# Mutating a minibinder against a BrnT family toxin

Target, a BrnT family toxin from Gammaproteobacteria: MPISYDENKRLANIEKHGIDFIGSQVIFDNPMITQVDGRVYYGEERLQSYGILGNRVVFMVWTDREKPHIISIRPTDKQETAKFIKAIYG

Starting binder: MTVELVGPDGPLPRLLIRDEDGEIVLIFSFILESPEQAARFRALRPKILAEFAEAAARGERRKMARLYDKYRAEIYPQ

Co-folded model of the target and the binder:
């Protein structure tokens, strides 16, 4: 498995957002835009990335340990989706 | 912008693109699911790094996206 995760976080993410971390590694098979805010990760480098999962843009919180460690994945709204497309292709 | 390769010998090498403040702004990754894909990535790695570093130094985001598509096609052929 090229990614890791906490099983409890995986189950919570399915319940809250309908997105399973299993199979989400394909987000790394497309470009990712990372937003960095020093106040959102303390003592551990947390990354906040927009990327593509299937046919939709998602927002992923993760840390880059030995391999990527997924914390949460949610869908994006229209404004976030447009911003992602502009930043990559625009 | 600068380029850093993380996990170069693992199943998910990641090109981290950093701005002048050192913050990650873009990431381009390769999922290596077979020994053949890993061998292709390893062979291409110096050229990938050189071309991404050149595009990043010039701030050429669209060129980096095109380079990514090019190397994905070489690593994951039909």
């Amino acid at each position: 498995m090229p990614i890791s995760y906490d099983e409890n976080k995986r189950l919570a993410n399915i319940e809250k957002h309908g997105i399973d971390f299993i199979g989400s590694q394909v987000i790394f098979d497309n470009p990712m835009i990372t937003q960095v805010d020093g106040r959102v990760y303390y003592g551990e480098e947390r990354l906040q990335s927009y990327g593509i999962l299937g046919n939709r843009v998602v927002f992923m919180v993760w840390t880059d340990r030995e391999k990527p460690h997924i914390i949460s994945i949610r869908p994006t709204d229209k404004q976030e989706t447009a911003k992602f497309i502009k930043a990559i292709y625009g | 912008m600068t380029v850093e390769l993380v996990g170069p010998d693992g199943p998910l090498p990641r090109l981290l693109i950093r701005d002048e403040d050192g913050e990650i702004v873009l990431i381009f990754s390769f999922i290596l699911e077979s020994p053949e894909q890993a061998a292709r990535f390893r062979a291409l790695r110096p050229k990938i790094l050189a071309e991404f570093a050149e595009a990043a130094a010039r701030g050429e985001r669209r060129k980096m996206a095109r380079l990514y598509d090019k190397y994905r096609a070489e690593i994951y052929p039909q």

All structures and outcomes here come from computation, and none has been measured experimentally.

## Trial 1

Does G7R/Q37H/R62Q in the binder weaken binding? No, it is predicted to strengthen it, and this variant becomes the parent for further mutations. Unlike glycine, R7 hydrogen-bonds to the backbone of target D64 and R65 and lies against R65 and E66. Helical Q62 bonds to the backbone of target K86 and A87, a region arginine only grazed. H37 makes no lasting contact, so the other two probably explain the gain.

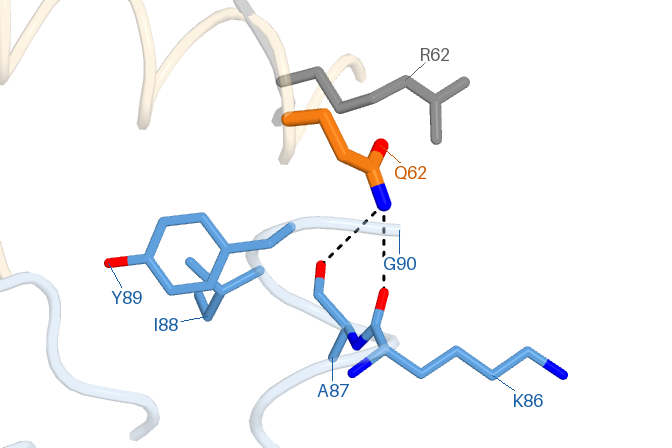
R62Q near target K86 to G90, with the old side chain gray, the new one orange and target residues blue. Throughout, dashed lines are the polar contacts of just the one model drawn; the text goes by what most predictions agree on, which may be fewer bonds.

## Trial 2

Does V25N/F28W retain, exceed or fall short of the parent's binding? It falls far short in the prediction. Both strand positions keep their roles: N25 pairs with the backbone of target T34, and W28 rests on target P31. Binder Q62 loses some contacts, but these hardly explain so large a drop.

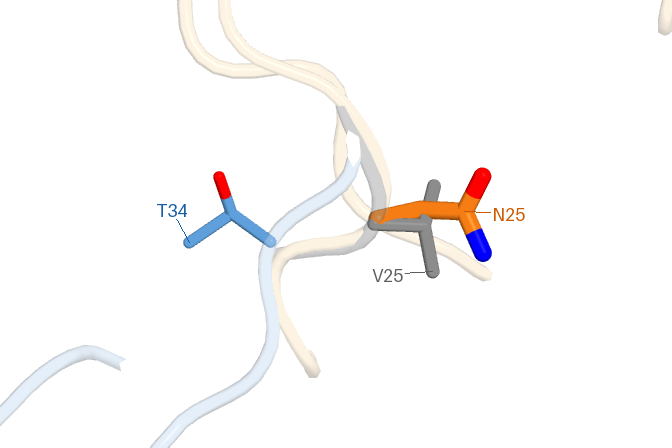
V25N beside target T34.

## Trial 3

Does R7G/I27T/R72K make the binder stickier? No, it is predicted to be much less sticky. G7 gives up the target's D64 to E66 loop, and K72 lacks arginine's salt bridge to target D29. The smaller, polar T27 still pairs with target M32 but no longer covers T34 and W62. Any of these losses could contribute.

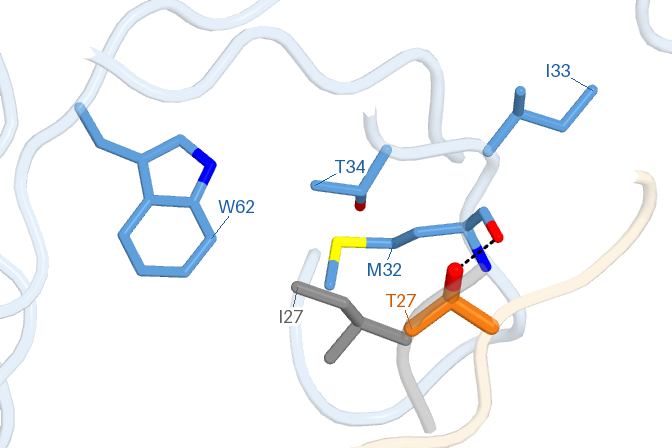
I27T among target M32, I33, T34 and W62.

## Trial 4

Does L12M/Y68H weaken binding? No, modelled binding strengthens, making this the new parent. Flexible, nonpolar M12 occupies leucine's patch on target P2, F28 and P68. H68 stays against target D29 and N30 but loses tyrosine's hydrogen bonds and its contact with P31. The gain may come from better fit or from changes elsewhere, including a new salt bridge between binder R7 and target E66.

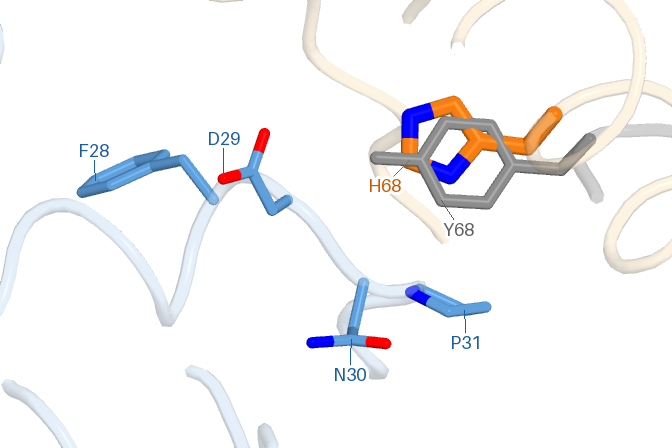
Y68H beside target F28 to P31.

## Trial 5

Does R7N/R72K match, exceed or fall short of the parent? Its predicted binding falls short. Neutral N7 reaches the backbone of target E66 but forfeits the salt bridges to D64 and E66. K72 preserves arginine's interactions with target D29, making position 7 the likelier cause here.

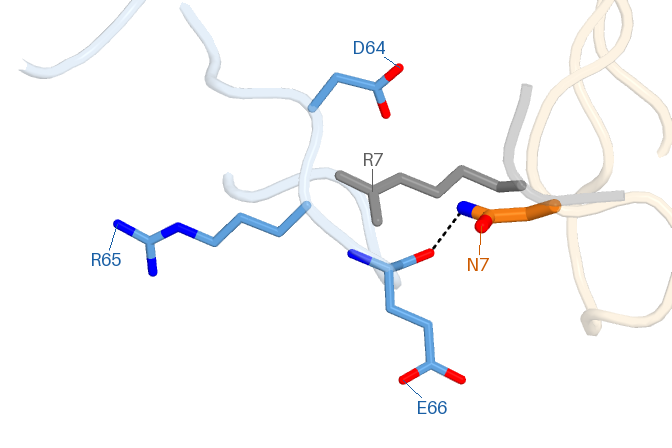
R7N near target D64, R65 and E66.

## Trial 6

Does L26Y/I31V make the binder stickier? No, it is computed to be far less sticky. Y26 meets target I33 as leucine did, while the shorter V31 keeps target P2 and D29 but loses Q25. Either the bulky ring or the reduced reach could hurt this strand's fit.

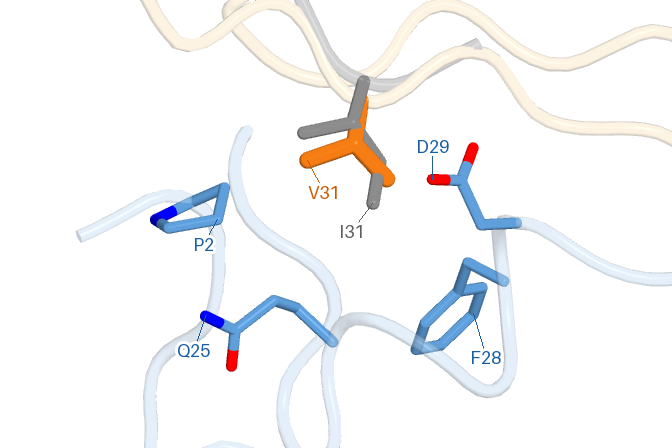
I31V among target P2, Q25, F28 and D29.

## Trial 7

Does R14H/L26Y weaken binding? Yes, it is predicted to. H14 trades the salt bridge with target D64 for a hydrogen bond and loses R65 and P68, though it gains target F28. Y26 adds contact with target I88. Lost charge is a plausible cause, but Y26 also featured in the previous decline.

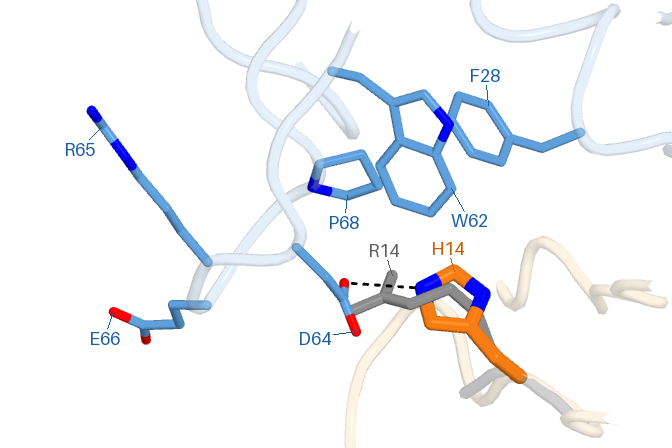
R14H near target F28, W62, D64 and P68.

## Trial 8

Does R7I/Q62M/H68M retain, exceed or fall short of the parent's binding? It falls short in the model. I7 touches target E66 but cannot form salt bridges with that acidic loop. M62 gains a backbone hydrogen bond with target I88, and M68 reaches target P31, apparently without making up the difference.

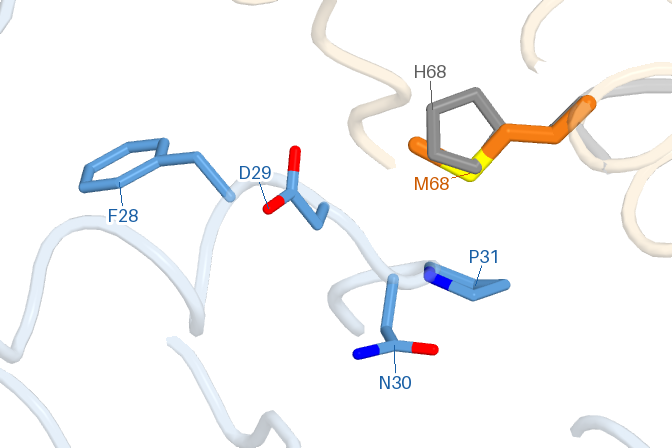
H68M beside target F28 to P31.

## Trial 9

Does M12D/F28L/Q62K/R72P make the binder stickier? No, it is predicted to be far less sticky, and no reliable complex emerges. Judging from the parent, D12 would put a charge against nonpolar target P2, F28 and P68. P72 would remove a salt bridge to target D29 and could disrupt the binder's helix.

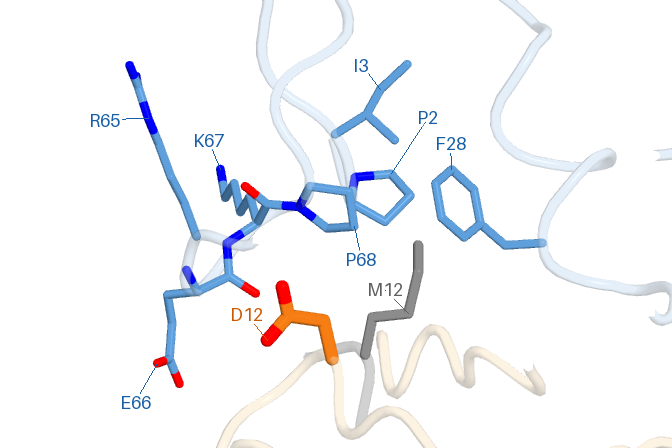
M12D overlaid on the parent's pose, near target P2, F28 and P68.

## Trial 10

Does G10D/R14V/I27L weaken binding? Yes, greatly, in a prediction that leaves the binder's placement uncertain. V14 cannot replace arginine's salt bridge to target D64, and D10 may repel target E66. L27 remains nonpolar, but its different branching might fit target M32 and W62 less well.

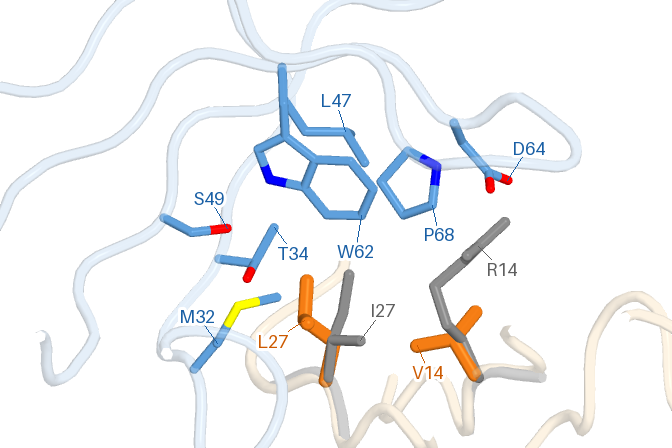
I27L and R14V overlaid on the parent's pose, near target M32, T34, W62 and D64.

## Trial 11

Does R14G/V25P/I31A match, exceed or fall short of the parent? Its computed binding falls far short, with no dependable structure to inspect. Proline lacks an amide hydrogen and probably disturbs the backbone pairing of binder position 25 with target T34. G14 and A31 also strip away side chains that reached target D64 and Q25, respectively.

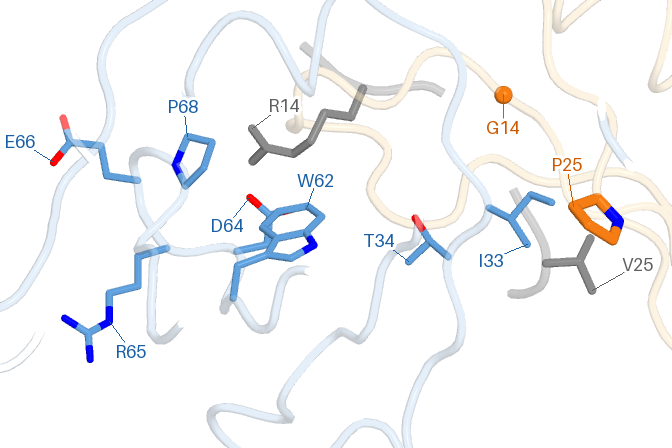
V25P and R14G near target I33, T34, W62 and D64.

## Trial 12

Does R14Y/S29W/R61Y make the binder stickier? No, it is expected to be much less sticky. The bound arrangement is unresolved, so explanations are tentative: W29 may crowd target F28 where little serine fitted, and Y14 offers no charge to target D64.

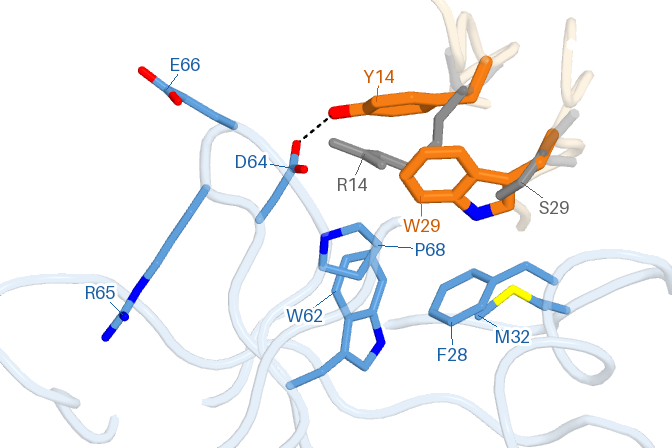
R14Y and S29W near target F28, M32, W62 and D64.

## Trial 13

Does R7N/P11I/I24L/R61A weaken binding? No, predicted binding looks essentially unaffected, and the parent stays. N7 again loses the salt bridges, but I11 shifts from target E66 to P2, and L24 adds target V36. A61, like arginine, only brushes target A87. New nonpolar contacts may offset the lost charge pairing.

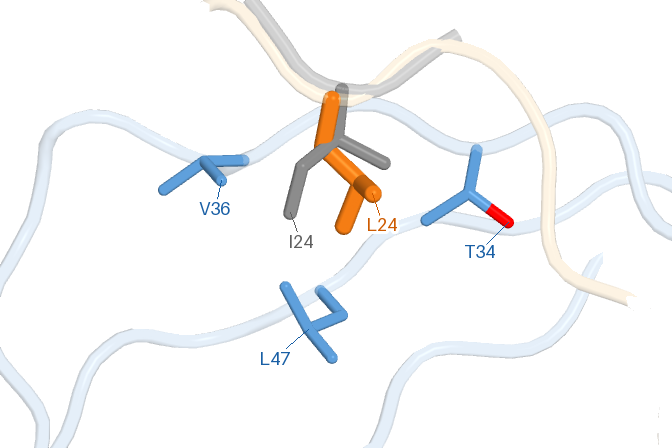
I24L near target T34, V36 and L47.

## Trial 14

Does R14Y/I27P retain, exceed or fall short of the parent's binding? It is predicted to fall far short, and the binder cannot be placed reliably. P27 probably disrupts backbone pairing with target M32 and sacrifices isoleucine's packing against W62. Y14 again removes a charged partner of target D64.

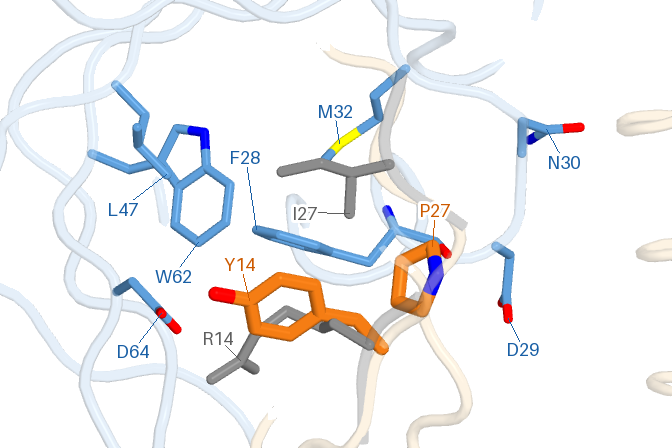
I27P and R14Y overlaid on the parent's pose, near target M32, W62 and D64.

## Trial 15

Does M12Y/V25L/L26F/I31A make the binder stickier? No, it is far less sticky in the prediction, which yields no trustworthy complex. Larger rings at binder positions 12 and 26 may crowd target F28 and I33, while A31 may leave a gap beside target P2 and Q25. No single cause is isolated.

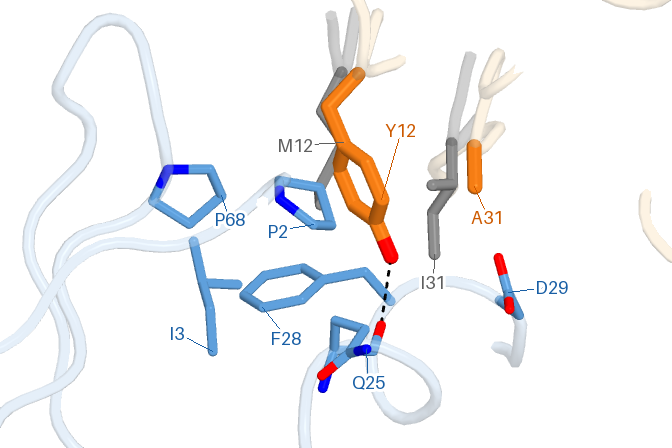
M12Y and I31A near target P2, Q25, F28 and P68.

## Trial 16

Does D19N/I24L/R61I/R72K weaken binding? No, computed binding strengthens, and this becomes the parent. L24 keeps target T34 and adds V36, while I61 settles against target I88 where arginine merely skimmed A87. K72 maintains the salt bridge to target D29, and N19 has no stable contact. The added hydrophobic packing is the likeliest explanation.

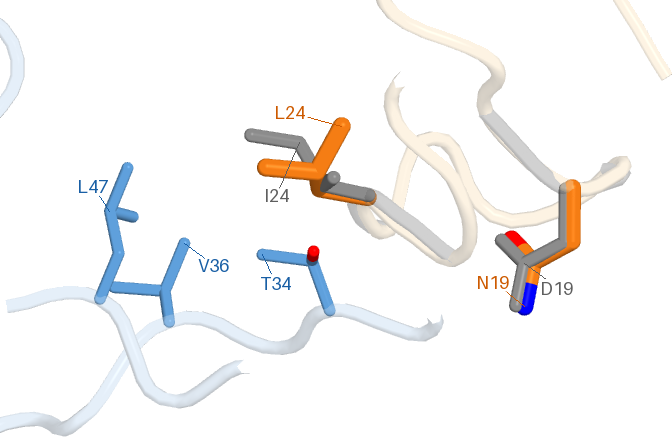
I24L and D19N, shown with target T34, V36 and L47.

## Trial 17

Does L24I/Q62D/Y76R retain, exceed or fall short of the parent's binding? It roughly retains it in the model, so the parent is kept. I24 loses target V36, and D62 loses target A87 and Y89. R76 replaces tyrosine's hydrogen bond to target D29 with a salt bridge as binder K72 loses its own, and binder R14 regains target W62. These changes may balance.

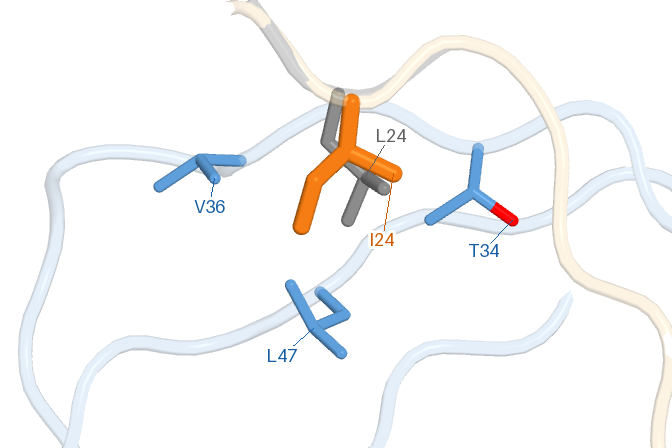
L24I near target T34, V36 and L47.

## Trial 18

Does R7K/F28W/Y76F make the binder stickier? No, it is predicted to be much less sticky. Though positive, K7 reproduces neither arginine's salt bridges nor its hydrogen bonds to the target's D64 to E66 loop. F76 lacks the hydroxyl that bonded to target D29. W28 still meets target P31, but binder I27 loses packing against target M32, perhaps because the larger ring shifts the strand.

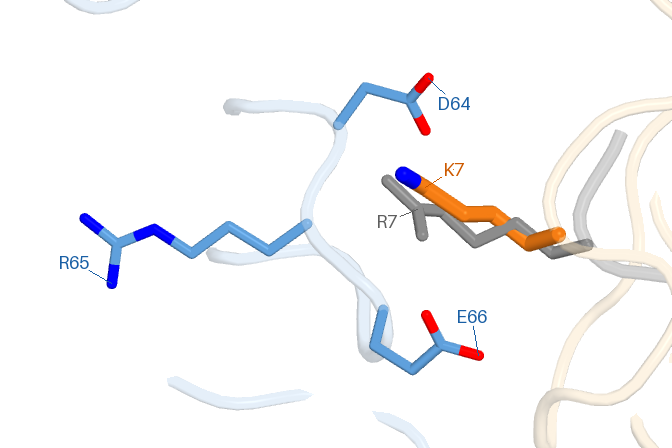
R7K near target D64, R65 and E66.

## What this target wants from a binder

The best design comes from trial 16 and is predicted to bind far better than the start, with a confidently modelled interface. It carries G7R/L12M/D19N/I24L/Q37H/R61I/R62Q/Y68H/R72K.

Its sequence: MTVELVRPDGPMPRLLIRNEDGELVLIFSFILESPEHAARFRALRPKILAEFAEAAARGEIQKMARLHDKYKAEIYPQ

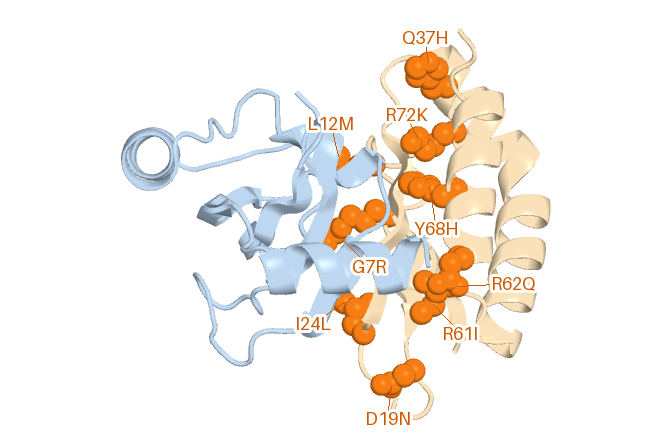
The final complex, with the target pale blue, the binder pale orange and side chains changed from the start as orange spheres.

Because mutations always came in groups, individual preferences are inferences. The predictions favor a binder strand whose V25 and I27 pair with the backbone of target T34 and M32. Around that pairing they favor well-fitting nonpolar side chains: L26 on target I33, I27 on target W62, F28 on target P31, I31 on target P2, and M12 on target P2, F28 and P68. Binder L24 and I61 extend this packing to target V36 and I88, although isoleucine also serves at 24.

The target's acidic D64 to E66 loop appears best served by arginines at binder positions 7 and 14, which combine charge with hydrogen bonds to its backbone, though losing R7 can apparently be offset. Target D29 accepts lysine or arginine at binder position 72, with H68 and a hydrogen-bond donor at 76 alongside.

The predictions argue against proline in the pairing strand or contacting helix, charge at binder position 12, tryptophan at 28 or 29, aromatic rings at 26, smaller side chains at 31, and replacing R14 or I27.